Biochemist: This site mixes exposed hydrophobic side chains with arginines, across helices and loops. How can an antibody cover the greasy parts while accommodating the charges? The target is a DUF7882 domain-containing protein from Rathayibacter, and the binder is an Fv, numbered sequentially along each chain.

Target: MGALIFGAWRRRIEFDDRTLSHVRTAVGMRISRGVPFRLTWRTLHEAEYRSHAILVQPAALLEYRFDDSRLVVLNRLWLHELLRPGLGRDMVVTDEPRGIRRSDGTDPPASSQAP

Starting Fv: VH: EVQLVESGGGLVQPGGSLRLSCAASGFTFSDYWMNWVRQAPGKGLEWVGEILLKSNGSTTHYAESVKGRFTISRDDSKNSLYLQMNSLKTEDTAVYYCARLPNYLSDFGDPDDDIEPWGQGTTVTVSS VL: DIVMTQTPLSLSVTPGQPASISCKSSQSFVPFRGITFINWVLQKPGQSPQRLIYEASNRDSGVPDRFSGSGSGTDFTLKISRVEAEDVGVYYCMQDLGNYTFGQGTKLEIK

Predicted structure:
């Protein structure tokens, strides 16, 4: 599990490395435009989802810690969903949307061919 | 007006090194991912790599053909993009373009997000 | 990586006649919220590349309506309804869902 470390109290917010890569990318793009936003995500506790949110300001103290330092191929559909204009100033961390499948539809996922 | 101007191309021997530069103007360079794309003589376009924003940690991604040999960097204070090429091979002979490739990732509808400027290219020749 | 394969690699067309260029991807694109990350790019002789089509079928600003893009899944097509002399150059399809990969290019010439 990777993590986003947030704020002066260094709150640890856990994401798998692939999700964290996309969150870092989307958050960085919002920060570059100088607009505060709310980051929202869910965690699963004993078969029950809990929603969490933080207010991210452009000057926020942010650190990204990855378990595996290997770079991932970004899913632009996932970035589009994270940055979707219809959510206003909310960024909602969702599961990764599928934009691709193998050409015959029966073979292992494209992740087995990742660089 | 939006402009990208590459420089630093030249003749180099196999195994050598070369550093390319790209000067940007007419847009807020620090707000955009930047890319290198190359074109071998008589061949098609090949994406080389990208560099993300400083707020993204200036993360880089590379085509498999150049991983471990090429390094992309940026200097936002100089509106400049760089490509350091090491361990050059004859297959690296190409015109190298810097480019701002498609980005629909802003929620503010900024018309500058829709522009895909390319430079005019700089030529790298790797030969004995 | 997603591989993009173009056919034909070269095309010679009499002015006023139609042209069609095919691009096949190594993996099937699933439309999500109507978005397919397929683009068409033209490089005219002695010029830098310029985008013609984005999201498989949307013409970029200033692109004449004789250019149209279509397709889904693994198969995408660029059509020029009536080729003009200014249309000469090399046409590339490009995917931008992941990183970026270009087709090999199709050189369009006038007969």
């Amino acid at each position: 599990m990777g993590a986003l470390i947030f704020g002066a109290w260094r709150r640890r917010i856990e994401f798998d490395d692939r999700t964290l890569s996309h969150v870092r990318t989307a958050v960085g793009m919002r920060i570059s435009r100088g607009v505060p936003f709310r980051l929202t995500w869910r965690t699963l506790h004993e078969a029950e989802y809990r929603s969490h949110a933080i207010l991210v300001q452009p000057a926020a103290l942010l650190e990204y810690r990855f378990d595996d330092s290997r770079l991932v191929v970004l899913n632009r559909l996932w970035l589009h969903e994270l940055l979707r204009p219809g959510l206003g100033r909310d960024m909602v961390v969702t599961d990764e949307p599928r934009g691709i499948r193998r050409s015959d539809g029966t073979d292992p996922p494209a992740s087995s061919q990742a660089p | 007006e939006v402009q990208l101007v590459e420089s630093g191309g030249g003749l180099v021997q196999p195994g050598g090194s070369l550093r390319l530069s790209c000067a940007a103007s007419g847009f807020t360079f620090s707000d955009y991912w930047m890319n290198w794309v190359r074109q071998a003589p008589g061949k098609g376009l090949e994406w080389v790599g990208e560099i993300l924003l400083k707020s993204n940690g200036s993360t880089t991604h590379y085509a498999e053909s150049v991983k471990g040999r090429f390094t992309i960097s940026r200097d936002d204070s100089k509106n400049s993009l760089y490509l350091q090429m090491n361990s050059l091979k004859t297959e690296d002979t190409a015109v190298y373009y810097c480019a701002r490739l498609p980005n629909y990732l802003s929620d503010f509808g900024d018309p500058d997000d829709d522009i895909e400027p390319w430079g005019q290219g700089t030529t790298v020749t790797v030969s004995s | 990586d997603i591989v993009m394969t173009q056919t034909p690699l070269s095309l010679s067309v009499t002015p006023g006649q139609p042209a069609s260029i095919s691009c096949k991807s190594s993996q099937s694109f699933v439309p999500f919220r109507g978005i397919t990350f397929i683009n068409w790019v033209l490089q005219k002789p002695g010029q830098s590349p310029q985008r013609l089509i984005y999201e498989a079928s949307n013409r970029d600003s200033g692109v004449p309506d004789r250019f149209s893009g279509s397709g889904s899944g693994t198969d995408f097509t660029l059509k020029i309804s009536r080729v003009e002399a200014e249309d000469v150059g090399v046409y590339y399809c490009m995917q931008d869902l992941g990183n970026y990969t270009f087709g090999q290019g199709t050189k369009l010439e006038i007969k």

Structural biologist: Every structure and outcome here is computed from a predicted interface, not measured. I label binder residues heavy or light; their contact partners belong to the target.

Biochemist: The first trial combines heavy p.Trp33Tyr and p.Leu105Tyr. What happens?

Structural biologist: Both original residues touch Met29 and Leu79; the tryptophan also meets Thr25, and the leucine Leu83. The pair is predicted to be very harmful. No reliable pose emerges, so contacts cannot explain why.

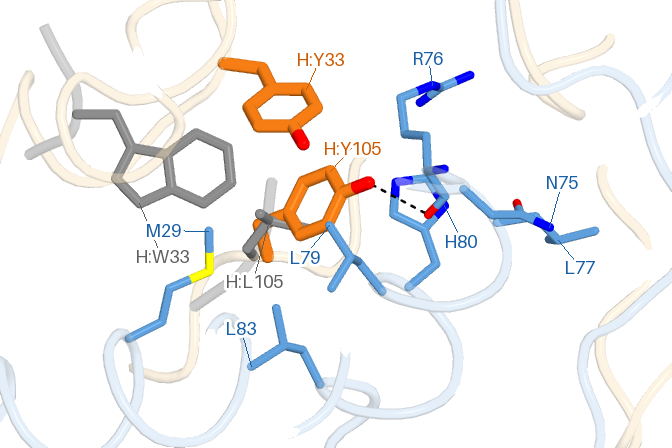
Heavy p.Trp33Tyr and p.Leu105Tyr near Met29, Leu79 and Leu83, with old side chains gray, new ones orange and target residues blue. Here and below, any dashes link polar atoms that lie close in one sampled model; a bond that most other predictions lack is treated as absent in the text.

Biochemist: What about heavy p.Asp107Trp with light p.Arg33Tyr?

Structural biologist: The aspartate has no steady partner, while the arginine forms a salt bridge with Glu81, close to Arg84. This variant is far less likely to bind, by the model. Its placement is uncertain, though losing the bridge may contribute.

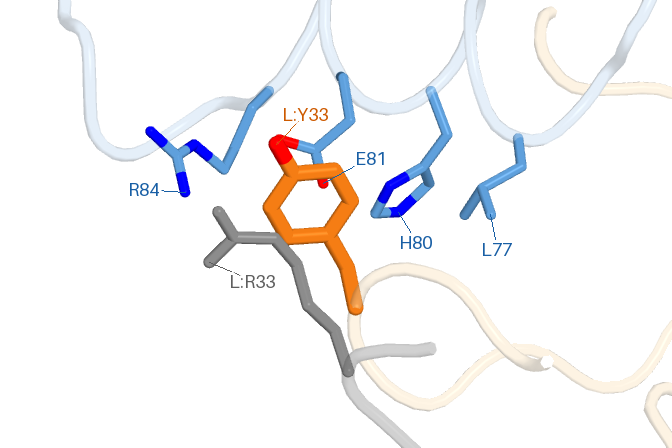
Light p.Arg33Tyr overlaid on the earlier pose, near Glu81 and Arg84.

Biochemist: And light p.Phe32Thr alone?

Structural biologist: The phenylalanine lies against Leu77, Glu81 and Pro97. The modelled interface improves. Threonine keeps Leu77 and hydrogen-bonds to the Arg98 backbone, suggesting that a small polar group suits this loop. This becomes the template, the design that subsequent replacements build on.

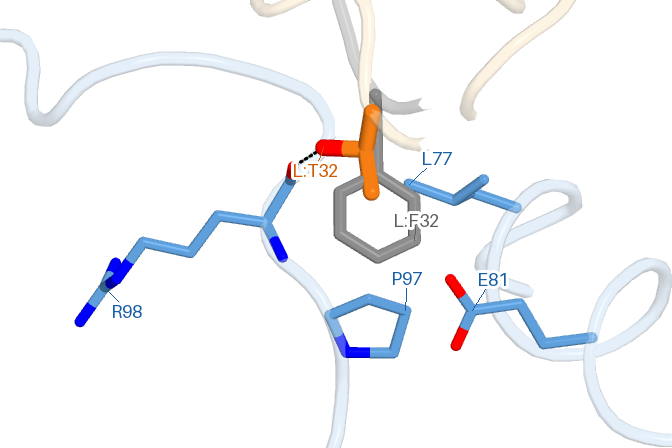
Light p.Phe32Thr with Leu77, Glu81, Pro97 and Arg98.

Biochemist: How does heavy p.Thr59Arg fare with light p.Arg33Tyr?

Structural biologist: The threonine hydrogen-bonds to Arg24, and the light arginine pairs with Glu81. Together the replacements are predicted to weaken binding greatly. Without a dependable pose, repulsion from Arg24 and the missing bridge are only possibilities.

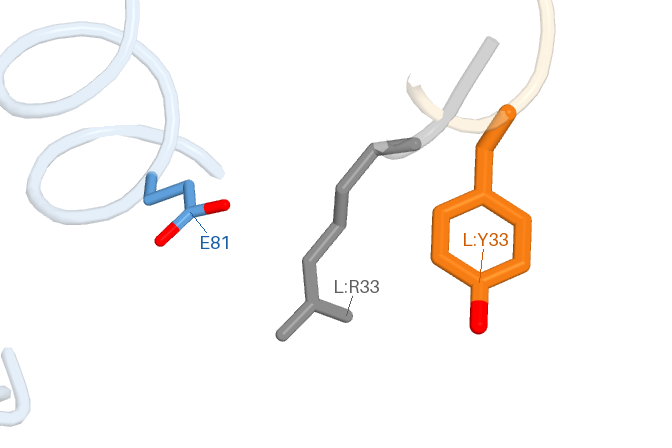
Light p.Arg33Tyr overlaid on the earlier pose, beside Glu81.

Biochemist: And heavy p.Leu53Val with heavy p.Phe108Asp?

Structural biologist: The leucine rests on Met29, the phenylalanine on Leu83. The modelled interface deteriorates. Valine hardly reaches Met29, and aspartate meets Leu87 instead of Leu83, so reduced hydrophobic cover is a plausible cause.

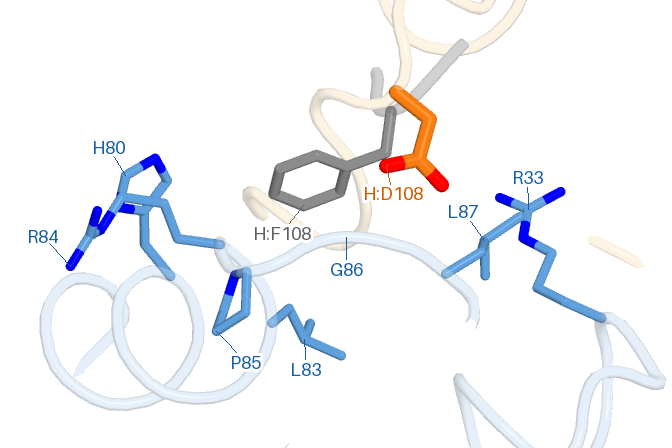
Heavy p.Phe108Asp near Leu83 and Leu87.

Biochemist: Suppose heavy p.Phe108Leu comes with light p.Asp96Gly.

Structural biologist: The phenylalanine again starts on Leu83, and the aspartate only grazes Arg76. This pair is predicted to stabilize the complex, and both join the template. Leucine keeps Leu83, while the backbones of light Gly96 and Gly98 hydrogen-bond to Arg76, although light Thr32 loses its bond to Arg98. Glycine may let the loop settle around Arg76, but neither replacement is isolated.

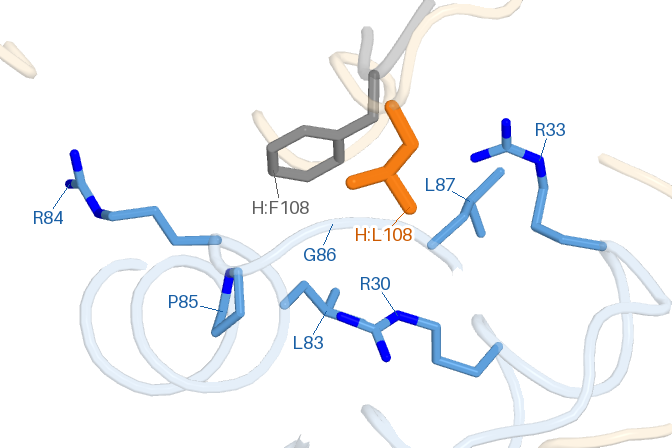
Heavy p.Phe108Leu near Leu83, Pro85 and Leu87.

Biochemist: What do heavy p.Trp33Tyr and p.Asp107Gly do?

Structural biologist: Here the tryptophan touches Thr25, Met29 and Leu74, and the aspartate brushes His80. Predicted binding weakens sharply, with no trustworthy pose. Both trials with tyrosine at heavy 33 fare badly, though each includes another change.

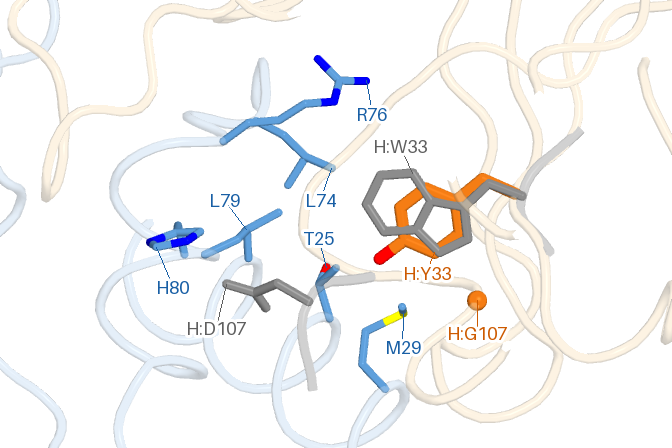
Heavy p.Trp33Tyr and p.Asp107Gly overlaid on the earlier pose, near Thr25, Met29, Leu74 and His80.

Biochemist: And heavy p.Leu105Thr with light p.Gly96Ser?

Structural biologist: The leucine contacts Met29, Leu79, His80 and Leu83; the glycine backbone bonds to Arg76. By the model, this variant is more likely to bind, and it becomes the template. Threonine keeps all those partners but His80, while serine only skims Arg76. Elsewhere, heavy Trp33 gains Leu79, heavy Tyr104 meets Arg76, and heavy Asp113 forms a salt bridge with target Arg33. The smaller threonine may let its neighbours approach, though serine could contribute.

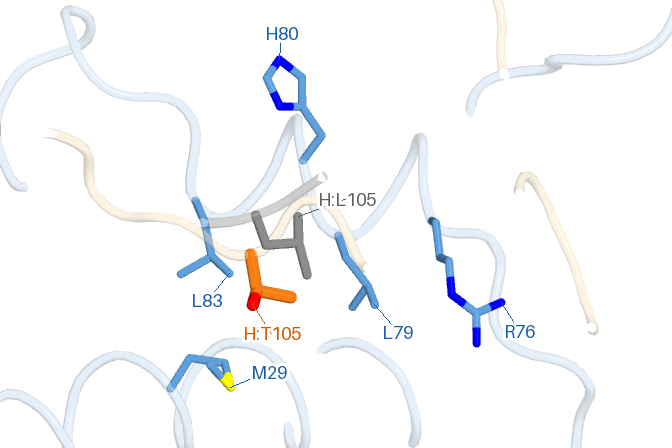
Heavy p.Leu105Thr among Met29, Leu79, His80 and Leu83.

Biochemist: What follows from heavy p.Thr105Leu with light p.Thr32Tyr?

Structural biologist: The heavy threonine touches Met29, Leu79 and Leu83; the light one touches Leu77 and again bonds to the Arg98 backbone. The modelled interface deteriorates badly. Leucine keeps the same partners, and tyrosine trades the Arg98 bond for one to Glu81. Heavy Tyr104 loses Arg76, and heavy Asp110 loses its bridge to target Arg33. Added bulk at either position may displace neighbours.

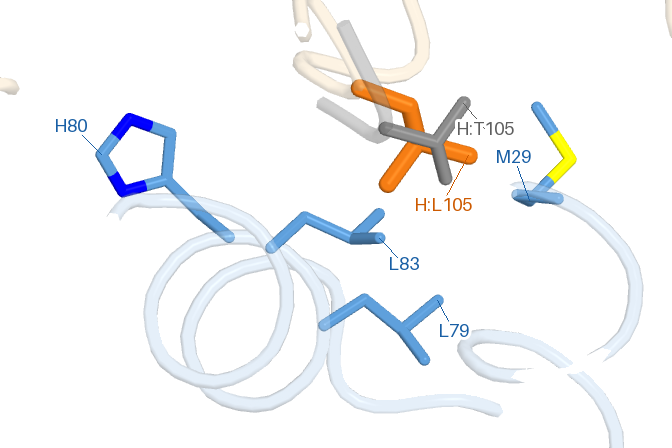
Heavy p.Thr105Leu with Met29, Leu79, His80 and Leu83.

Biochemist: What about heavy p.Ser55Arg alone?

Structural biologist: Serine sits against Gly28 and Ile31, hydrogen-bonding to the Gly28 backbone. The replacement is predicted to destabilize the complex severely. No reliable pose results, but arginine is probably too large so close to the helix.

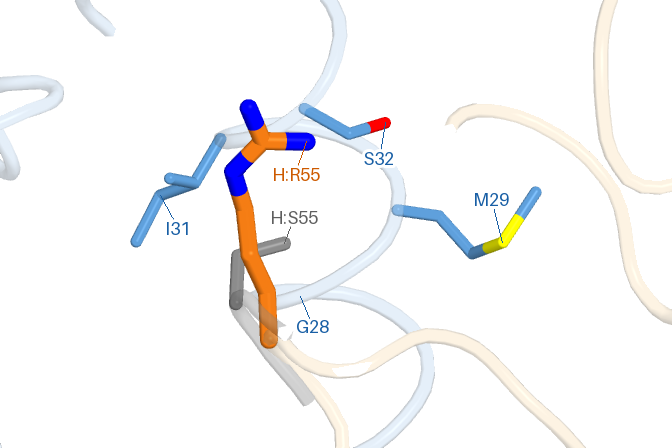
Heavy p.Ser55Arg near Gly28 and Ile31.

Biochemist: And heavy p.Trp33Ala alone?

Structural biologist: The tryptophan spans Thr25, Met29, Leu74 and Leu79. Its removal is predicted to be very harmful. Alanine makes no lasting contact, and heavy Thr105 loses Leu79 and Leu83, despite some gains at heavy Asp31 and Asn56. The broad indole seems both to cover this patch and to support nearby packing.

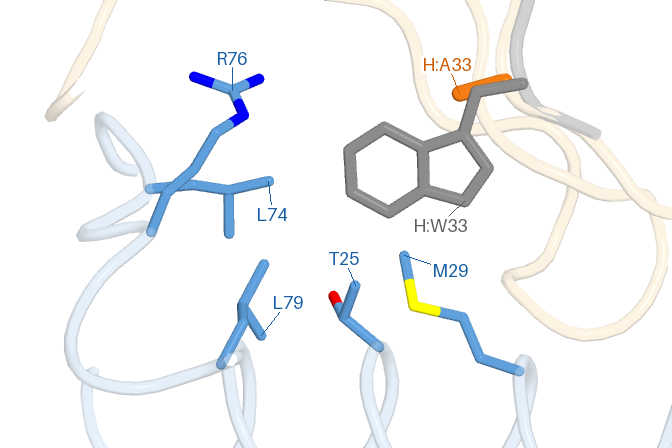
Heavy p.Trp33Ala with Thr25, Met29, Leu74 and Leu79.

Biochemist: How about heavy p.Thr105Leu with light p.Asn99Asp?

Structural biologist: The threonine sits on Met29, Leu79 and Leu83, the asparagine on Val73. Binding is predicted to weaken greatly. Both positions keep their partners and leucine adds His80, but heavy Tyr104 loses Arg76 and heavy Asp113 loses target Arg33. Heavy Tyr104 disengages both times leucine returns, which hints at crowding, although the new charge may also matter.

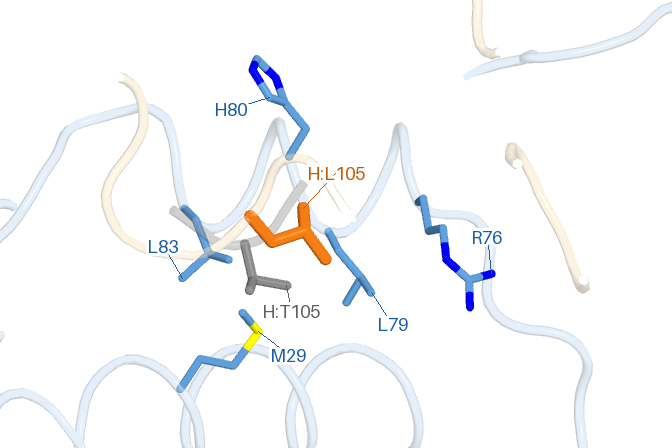
Heavy p.Thr105Leu near Met29, Arg76, Leu79, His80 and Leu83.

Biochemist: And light p.Ser28Thr with light p.Tyr100Ala?

Structural biologist: The serine bonds to Arg101, backbone to backbone; the tyrosine lies against Arg76 and hydrogen-bonds to it. The model makes this variant far less likely to bind. Threonine preserves the serine's contacts, whereas alanine loses Arg76, making the missing tyrosine the likelier cause.

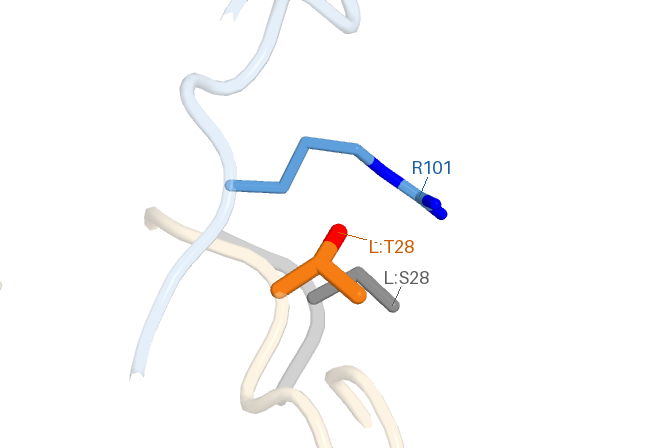
Light p.Ser28Thr beside Arg101.

Biochemist: What of heavy p.Leu108Asp with light p.Asn99Asp?

Structural biologist: The leucine now just brushes Pro85, and the asparagine touches Val73. The pair is predicted to destabilize the complex strongly. Light Asp99 keeps Val73, but heavy Asp108 finds no steady partner, heavy Trp33 loses Leu79, and heavy Asp110 loses target Arg33. Extra negative charge may disturb the loops, though neither aspartate is tested alone.

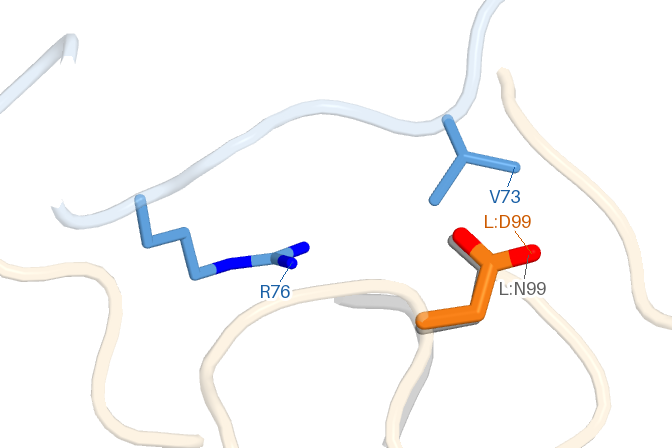
Light p.Asn99Asp near Val73 and Arg76.

Biochemist: And light p.Phe29Val with light p.Gly34Asp?

Structural biologist: The phenylalanine leans on Ile100; the glycine has no consistent contact. This combination is predicted to be very harmful. There is no credible pose to explain it, so lost packing or a strained loop is conjecture.

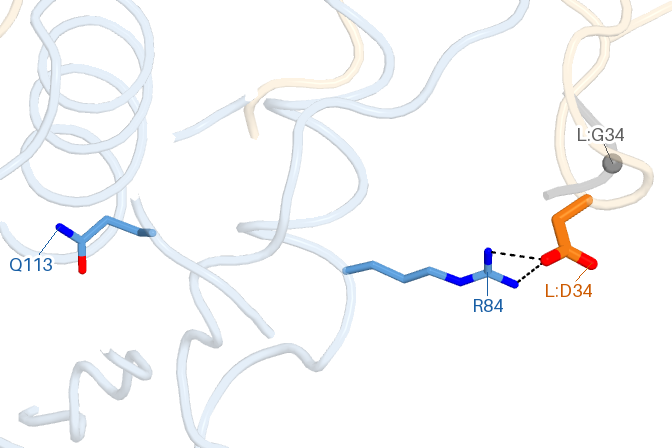
Light p.Gly34Asp with Arg84 and Gln113.

Biochemist: Which design comes out best?

Structural biologist: The template carrying heavy p.Leu105Thr and p.Phe108Leu with light p.Phe32Thr and p.Asp96Ser. Its interface is confidently predicted, and by the model it is far more likely to bind than the start.

Final Fv: VH: EVQLVESGGGLVQPGGSLRLSCAASGFTFSDYWMNWVRQAPGKGLEWVGEILLKSNGSTTHYAESVKGRFTISRDDSKNSLYLQMNSLKTEDTAVYYCARLPNYTSDLGDPDDDIEPWGQGTTVTVSS VL: DIVMTQTPLSLSVTPGQPASISCKSSQSFVPTRGITFINWVLQKPGQSPQRLIYEASNRDSGVPDRFSGSGSGTDFTLKISRVEAEDVGVYYCMQSLGNYTFGQGTKLEIK

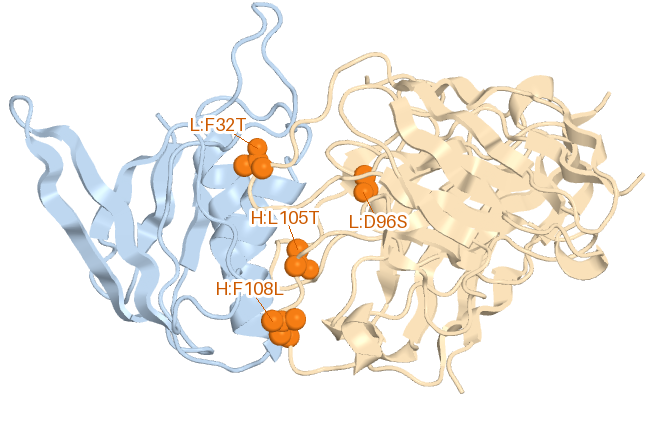
The whole final complex, with the target pale blue, the binder pale orange and side chains that differ from the start as orange spheres.

Biochemist: So what does this target want from a binder?

Structural biologist: The predictions favor tryptophan at heavy 33 over Met29 and Leu79, compact threonine at heavy 105, and small hydroxyl side chains at heavy 55 and light 32, where the target backbone offers hydrogen bonds. Around Arg76, they favor acidic heavy Glu50 and the aromatic rings of heavy Tyr104 and light Tyr100. The best model also pairs heavy Asp110 and Asp113 with target Arg33, and light Arg33 with Glu81, while light residues 28 to 30 hold the Gly99 to Arg101 loop through backbone bonds and hydrophobic packing.

The clearest things to avoid are alanine at heavy 33, arginine at heavy 55 and phenylalanine at light 32. Less certainly, because the replacements come paired, the predictions disfavor bulk at heavy 105, aspartate at heavy 108 or light 99, and giving up light Arg33 or Tyr100.